# Substitutions in an antibody Fv against a bacterial HEPN domain protein

The binder covers a mostly helical surface of a bacterial HEPN domain-containing protein. Glutamates and lysines lie among nonpolar side chains there, and a glutamine-bearing loop extends the site. The binder is an antibody Fv, with its heavy and light chains each numbered sequentially as shown.

Target sequence: MNKTASIEWLTIAYHDLKSAQILFEANHFTDSIGNDLQQAIEKILKSIFAFKNKKIPKTHNLYELYILTEGLQLQENEINILDTATEYLKEDRYPNPNYILPPKKEIKGVMEFAEELFNIVCNMLGINKKEVIDN

Starting binder: VH: QVQLVQSGAEVKKPGASVKVSCKGSGYTFASYNIHWVRQAPGQRLEWIGEIIPYSDKTYYNQKFKGRVTLTVDISASTAYMELSSLRSEDTAVYYCARFKQFVLTGDSLDVWGQGTLVTVSS VL: DVVMTQSPLSLPVTPGEPASISCRSSQSLLDFNGVLPLNWYLQKPGQSPQLLIYGASNRASGVPDRFSGSGSGTDFTLKISRVEAEDVGVYYCMQTVEKPYTFGQGTKVEIK

A model of the two together, with the target as the first chain:
Amino acid sequence: MNKTASIEWLTIAYHDLKSAQILFEANHFTDSIGNDLQQAIEKILKSIFAFKNKKIPKTHNLYELYILTEGLQLQENEINILDTATEYLKEDRYPNPNYILPPKKEIKGVMEFAEELFNIVCNMLGINKKEVIDN
Amino acid sequence: QVQLVQSGAEVKKPGASVKVSCKGSGYTFASYNIHWVRQAPGQRLEWIGEIIPYSDKTYYNQKFKGRVTLTVDISASTAYMELSSLRSEDTAVYYCARFKQFVLTGDSLDVWGQGTLVTVSS
Amino acid sequence: DVVMTQSPLSLPVTPGEPASISCRSSQSLLDFNGVLPLNWYLQKPGQSPQLLIYGASNRASGVPDRFSGSGSGTDFTLKISRVEAEDVGVYYCMQTVEKPYTFGQGTKVEIK
């Protein structure tokens, strides 16, 4: 069990989550907020692999990461949020005239889930939030 | 719907033990810590301790250490609090509550059981 | 242990009027990241406590916006902008800065 490695992943996840919160409160563009949220959720999930000293999967698909964790149990609506948030990471850098920014209500729901997931994973790994925030 | 349902009221004699159950539903039970709080008649709420279902790790208020034991049964989605060597001053309503450790907005006890009255009398 | 002190302990109110409850801690509650580890709970007659406010100022889900929390350091306030009959009960502050978590004495709000 590698608690130190997991805290390192949770620390950078916390930075992304805090960035998303600040941008949301400033009424920033939801595609940018969504990117921070996808990154936060990805890093939270990857912290589980780091804790177990397992190879970190090289995927940005949040559902795939979730399935590979083997110990995390999410409700169906939470799993649907993983699919939604996966789409926030834009792999194609070219403009897309058909792209619609995520609704602000959707972004708020994903942000609330990301904070909840952080709590769930901290409990799962036996990590107090002060070990992440103070690091 | 997230819910915590506790076992029924108990009447005990001094020196006995009591075990209160707390069954969670509507969420993944193992994902959240369970805290226990009591309230003696006419008095403030008093924190007893917490249990982390994933690890069975417990933290107790020193006031109760040695007399309280917290356990969980994940497969039954149930937490238990056992209080031994009961005294009349242990007469109280005992609550379980779900704990959230939120890094952006703060910690809280967001869902509470209905409470279990434990009466200790001779 | 962190001692939490509420005032007043009894607060008779007229419906439609504002109410204010004070909570003071024996030590500063400021966390490293600025999160304020202070909660407010309402225990209505015959019921279990319910979360009203967390992080000193964040309303829990389903809590009406007439409830607001504020404060920092050692001094915190819960305000009810217009008291309704359903708001009667005992209000408790609770700190989560260190274990054991501790509650204030409670403030009984009742309609006069």

All structures and outcomes here come from computation, and none is a measurement. Each variant is compared with the parent sequence, meaning the best design up to that point.

## Variant 1: heavy leucine 104 to tyrosine

Heavy Leu104, in CDR-H3, rests against target Tyr14, Leu17, Lys18, Gln21 and Glu115, and its backbone hydrogen-bonds to Glu115. The predicted effect of tyrosine on binding is strongly detrimental.

The variant cannot be placed on the target with confidence, so its contacts are unknown. The larger ring may fit poorly where leucine meets the helices. Leucine stays.

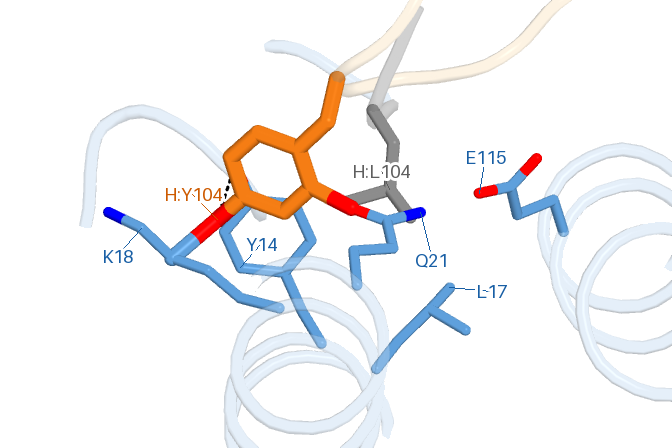
Heavy leucine 104 to tyrosine, with the old side chain in gray, the new one in orange, and target Tyr14, Leu17, Lys18, Gln21 and Glu115 in blue. In every panel, a dashed line is a polar contact in that particular model; some don't hold up in repeat predictions, and the text doesn't count them.

## Variant 2: heavy tyrosine 27 to arginine

Heavy Tyr27, in CDR-H1, only grazes target Gln75. If the binder takes arginine here, it is expected to bind about as strongly.

Arginine brushes target Gln73, Leu74 and Glu76. Elsewhere, gains such as heavy Thr28 packing against target Leu74 accompany lost hydrogen bonds to target Gln73 and Asn123. These shifts may offset one another, and the parent sequence is kept.

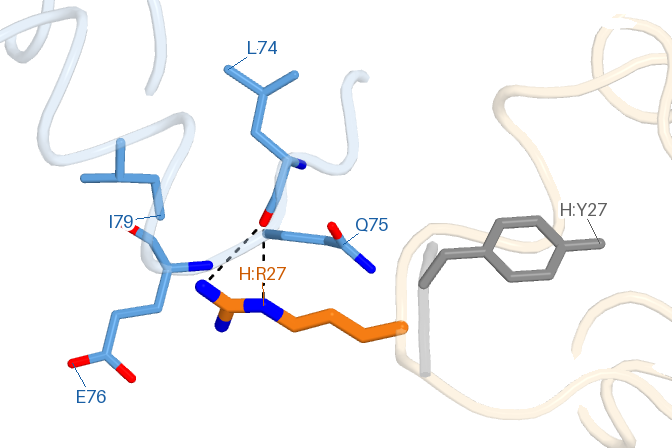
Heavy tyrosine 27 to arginine near target Leu74, Gln75, Glu76 and Ile79, with the parent overlaid on the variant's pose.

## Variant 3: heavy valine 103 to tyrosine

Heavy Val103, in CDR-H3, sits against target Tyr14, Phe118, Lys129 and Ile133. For the tyrosine variant, predicted binding deteriorates sharply.

No reliable arrangement of the complex emerges. Valine's largely nonpolar surroundings suggest a snug site with little room for a phenol ring. Valine is retained.

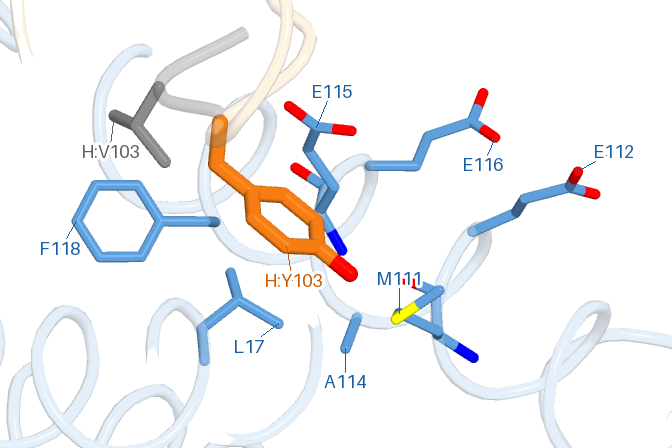
Heavy valine 103 to tyrosine, overlaid on the parent's pose, near target residues including Leu17, Glu115 and Phe118.

## Variant 4: heavy leucine 104 to arginine

Heavy Leu104 touches target Tyr14 and Leu17, along with the more polar Lys18, Gln21 and Glu115. Arginine in its place gives a predicted binder far poorer than the parent sequence.

The model leaves the binding geometry unresolved. Arginine could in principle pair with target Glu115, but burying a long, charged side chain beside target Leu17 and Lys18 plausibly costs more than it returns. The substitution is dropped.

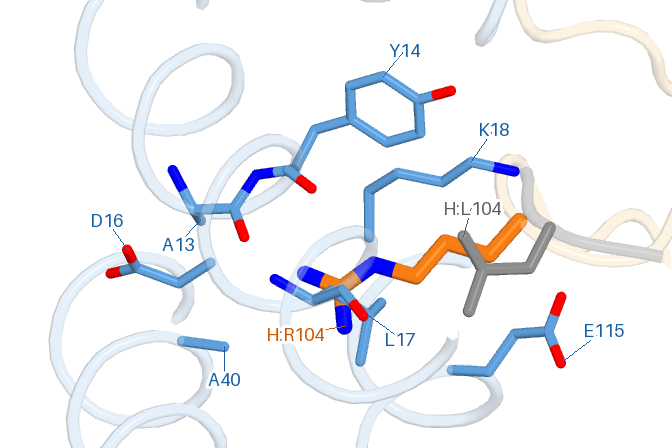
Heavy leucine 104 to arginine, overlaid on the parent's pose, near target residues including Tyr14, Leu17, Lys18 and Glu115.

## Variant 5: heavy phenylalanine 102 to leucine

Heavy Phe102, in CDR-H3, lies across target Glu115, Glu116 and Asn119, with a backbone hydrogen bond to target Lys129. Relative to the parent sequence, leucine is predicted to favor complex formation.

Leucine lies along target Glu112, Glu115 and Glu116. New packing joins heavy Gln101 to target Asn119, heavy Val103 to target Glu115, and light Phe32 to target Lys130, although hydrogen bonds to target Lys129 and Asn123 are among the losses. The smaller side chain may let the loop settle better against the helix. Heavy Leu102 is carried forward.

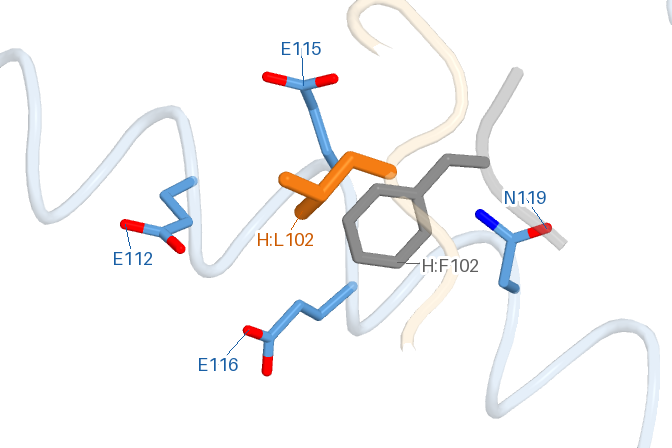
Heavy phenylalanine 102 to leucine beside target Glu112, Glu115, Glu116 and Asn119.

## Variant 6: heavy tyrosine 54 to isoleucine

Heavy Tyr54, in CDR-H2, leans on target Asn123 and Met124. Following substitution with isoleucine, the modelled complex is less stable.

Isoleucine reaches only Met124, and heavy Gln101 loses a hydrogen bond to target Asn123. A broad ring probably spans the two target residues better than a compact, branched side chain. Tyrosine stays.

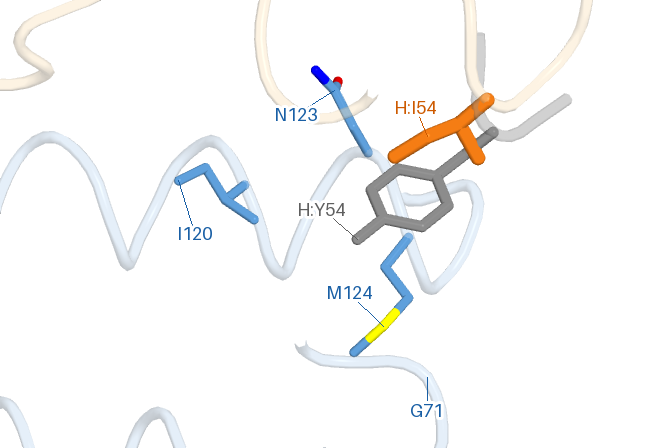
Heavy tyrosine 54 to isoleucine with target Gly71, Ile120, Asn123 and Met124.

## Variant 7: heavy serine 55 to threonine

Heavy Ser55, in CDR-H2, makes no consistent contact with the target. The computed effect of threonine on binding is favorable.

Threonine just reaches target Asn123, Met124 and Gly126. Its extra methyl group might steady the loop, but such faint contacts do not explain the gain. Heavy Thr55 joins the parent sequence.

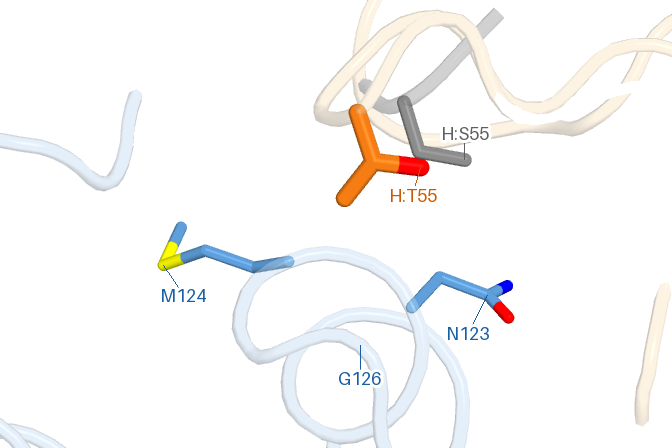
Heavy serine 55 to threonine near target Asn123, Met124 and Gly126.

## Variant 8: heavy leucine 104 to serine

Heavy Leu104 still contacts target Tyr14, Leu17, Lys18, Gln21 and Glu115, and its backbone now hydrogen-bonds to both Gln21 and Glu115. If serine replaces it, the binder is predicted to bind much less strongly.

Serine stays against target Gln21 and Glu115 but loses Tyr14, Leu17 and Lys18, as well as the bond to Gln21. The backbone bond to Glu115 survives, which suggests that it cannot make up for missing nonpolar packing. Leucine is kept.

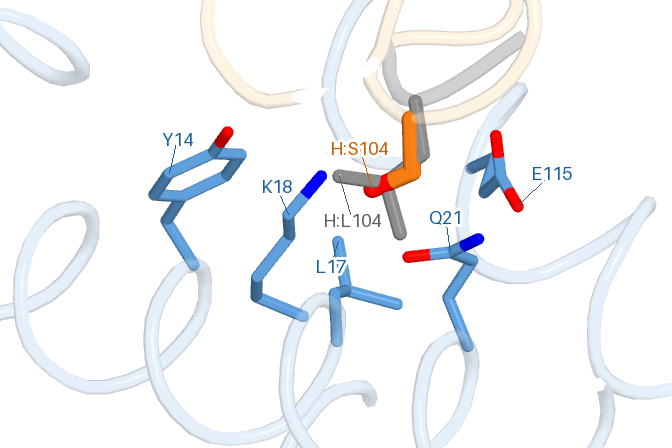
Heavy leucine 104 to serine among target Tyr14, Leu17, Lys18, Gln21 and Glu115.

## Variant 9: heavy leucine 104 to valine

Heavy Leu104 bridges target Glu115 and the helix bearing target Tyr14, Leu17, Lys18 and Gln21. For the valine variant, binding is expected to deteriorate.

Valine touches the same residues, but the backbone bond to Gln21 disappears. Heavy Gln101 also loses its bond to target Asn123, while the heavy Val103 backbone gains one to target Glu115. The penalty is milder than with serine, as would follow if valine offers suitable chemistry with too little reach. The parent sequence stands.

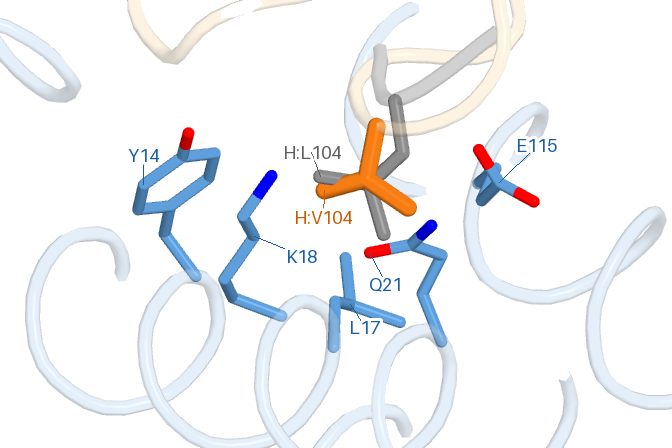
Heavy leucine 104 to valine among target Tyr14, Leu17, Lys18, Gln21 and Glu115.

## Variant 10: heavy tyrosine 27 to tryptophan

Heavy Tyr27 makes glancing contact with target Gln75. Tryptophan at this position gives a binder predicted to be on par with the parent sequence.

The larger ring likewise only skims Gln75, so its added surface apparently goes unused. Tyrosine is retained.

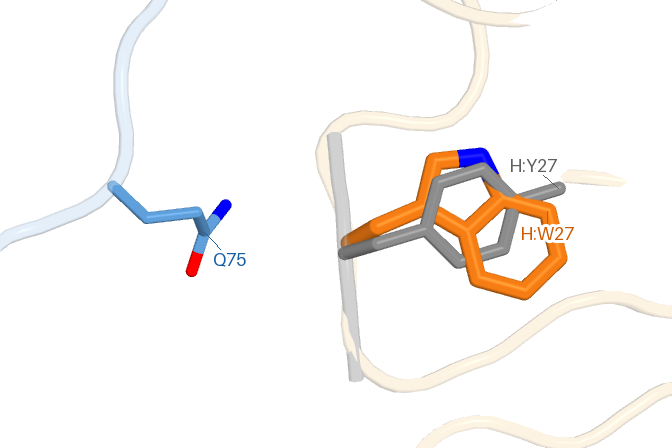
Heavy tyrosine 27 to tryptophan beside target Gln75.

## Variant 11: heavy serine 31 to asparagine

Heavy Ser31, in CDR-H1, rests on target Ile120. Relative to the parent sequence, asparagine seems to favor complex formation in the model.

Asparagine keeps that contact and adds a hydrogen bond to the backbone of target Gln73. Its longer amide side chain probably reaches a loop that serine cannot, engaging loop and helix together. Heavy Asn31 is carried forward.

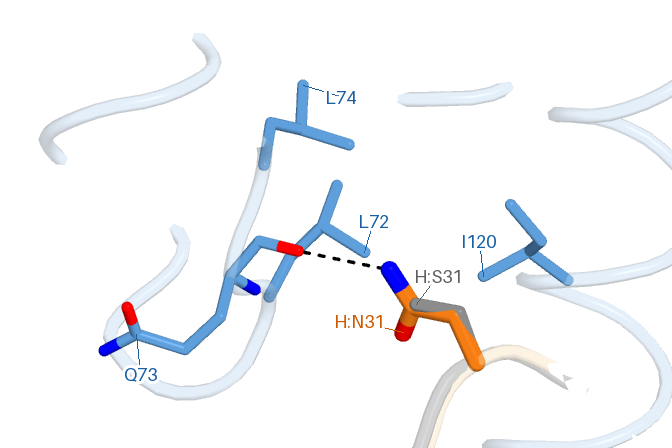
Heavy serine 31 to asparagine with target Leu72, Gln73, Leu74 and Ile120.

## Variant 12: heavy tyrosine 54 to leucine

Heavy Tyr54 covers target Asn123 and Met124. Following substitution with leucine, the complex is predicted to be less stable.

Leucine retains only Met124. Heavy Asn33 gains a hydrogen bond to target Asn123, while heavy Thr28 loses one to the backbone of target Gln73. Both leucine and isoleucine give up packing against Asn123, which points to the ring's coverage as the useful feature. Tyrosine stays.

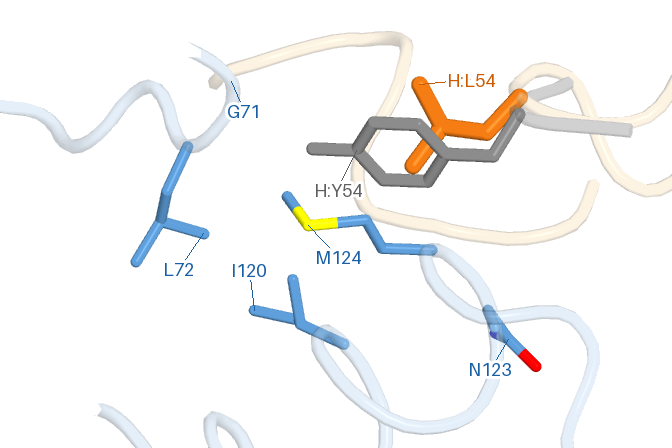
Heavy tyrosine 54 to leucine with target Gly71, Leu72, Ile120, Asn123 and Met124.

## Variant 13: heavy leucine 104 to tyrosine

In the current parent sequence, heavy Leu104 nestles against target Tyr14, Leu17, Lys18, Gln21 and Glu115, with backbone bonds to the last two. The predicted effect of tyrosine on binding is detrimental.

The drop is smaller than in variant 1, and this time the contacts can be read. Tyrosine hydrogen-bonds to target Tyr14, and light Tyr54 gains a bond to target Glu112. However, packing against target Glu115 and the backbone bond to target Gln21 are lost. The added bonds seem not to repay a poorer fit, and leucine is kept.

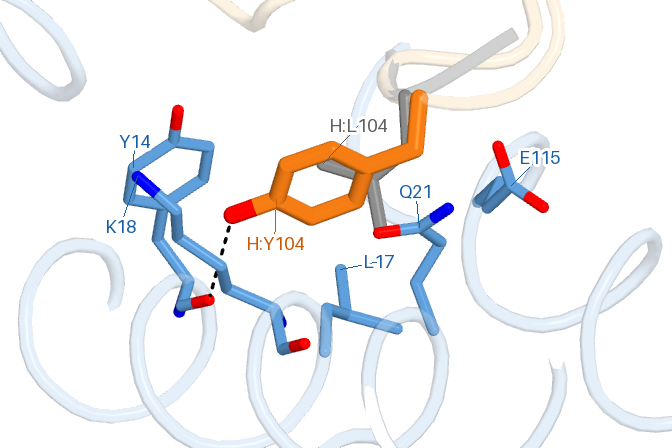
Heavy leucine 104 to tyrosine among target Tyr14, Leu17, Lys18, Gln21 and Glu115.

## Variant 14: heavy isoleucine 52 to threonine

Heavy Ile52, in CDR-H2, lies against target Asn123. If threonine takes its place, the binder is expected to bind about as strongly.

Threonine makes the same contact, suggesting that a smaller, more polar branched side chain suffices beside this amide. The parent sequence is unchanged.

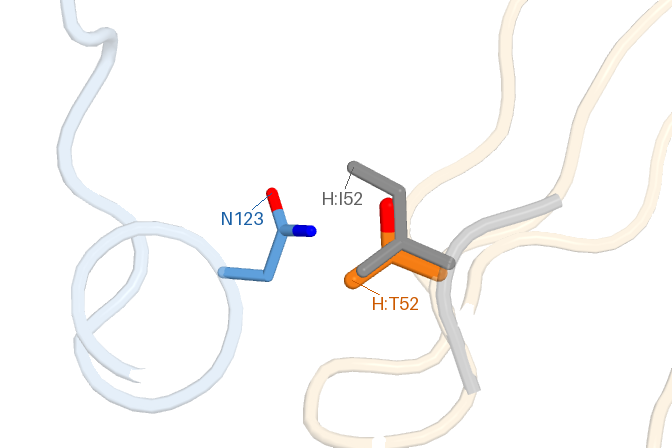
Heavy isoleucine 52 to threonine beside target Asn123.

## Variant 15: heavy tyrosine 27 to histidine

Heavy Tyr27 lightly brushes target Gln75. For the histidine variant, predicted binding persists essentially unchanged.

Histidine touches Gln75 just as faintly. Heavy Thr28 loses its bond to the target Gln73 backbone, and heavy Tyr54 loses its packing against target Asn123. That loss has no evident cost here, so it may be only part of the explanation at heavy position 54. Tyrosine is retained.

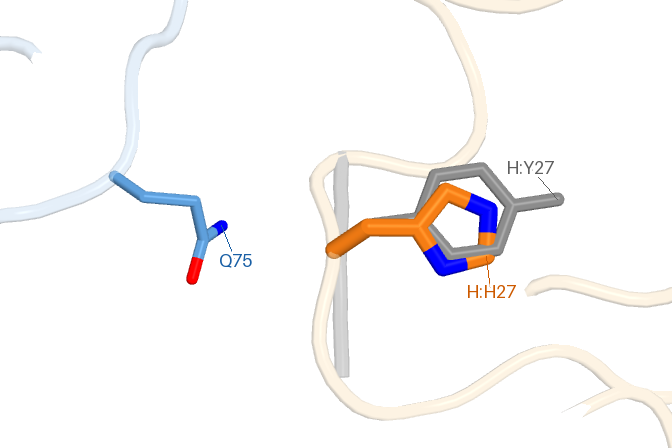
Heavy tyrosine 27 to histidine beside target Gln75.

## What this target wants from a binder

The best design is variant 11, which combines heavy phenylalanine 102 to leucine, serine 55 to threonine and serine 31 to asparagine. Its predicted binding is far better than that of the starting binder, and its interface is modelled with confidence.

Final binder: VH: QVQLVQSGAEVKKPGASVKVSCKGSGYTFANYNIHWVRQAPGQRLEWIGEIIPYTDKTYYNQKFKGRVTLTVDISASTAYMELSSLRSEDTAVYYCARFKQLVLTGDSLDVWGQGTLVTVSS VL: DVVMTQSPLSLPVTPGEPASISCRSSQSLLDFNGVLPLNWYLQKPGQSPQLLIYGASNRASGVPDRFSGSGSGTDFTLKISRVEAEDVGVYYCMQTVEKPYTFGQGTKVEIK

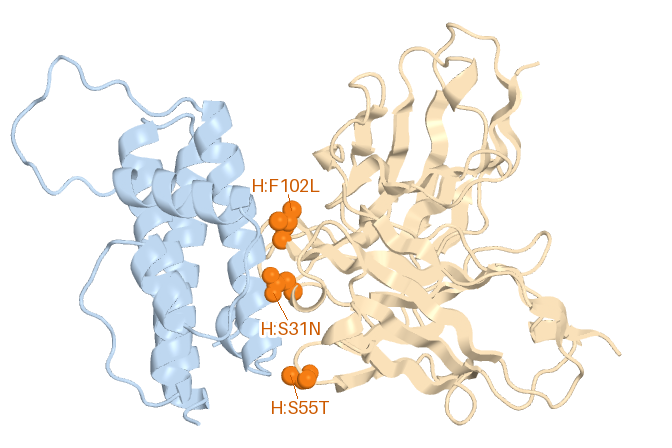
The whole final complex, with the target in pale blue, the binder in pale orange and the side chains that differ from the start as orange spheres.

The predictions favor an interface centered on aliphatic side chains in CDR-H3. Heavy position 102 prefers leucine to phenylalanine along the target's glutamates, and position 103 prefers compact valine to tyrosine beside target Phe118 and Ile133. Heavy position 104 favors leucine against target Tyr14 and Leu17, with the shorter, polar, charged and aromatic replacements all faring worse.

Around this core, the predictions favor tyrosine over aliphatic residues at heavy position 54, threonine at 55, and an amide at 31 that reaches the target Gln73 backbone. Heavy positions 27 and 52 tolerate the substitutions tried, without benefit.

The final model also has salt bridges from heavy Lys100 to target Glu116 and from heavy Asp107 to target Lys129, hydrogen bonds from heavy Thr105 to target Glu115, and light Phe32 and Asn33 against target Ile133. No variant tests these directly. The clearest predicted liabilities are a bulky ring at heavy position 103 and giving up leucine's fit at heavy position 104, even in exchange for a new hydrogen bond.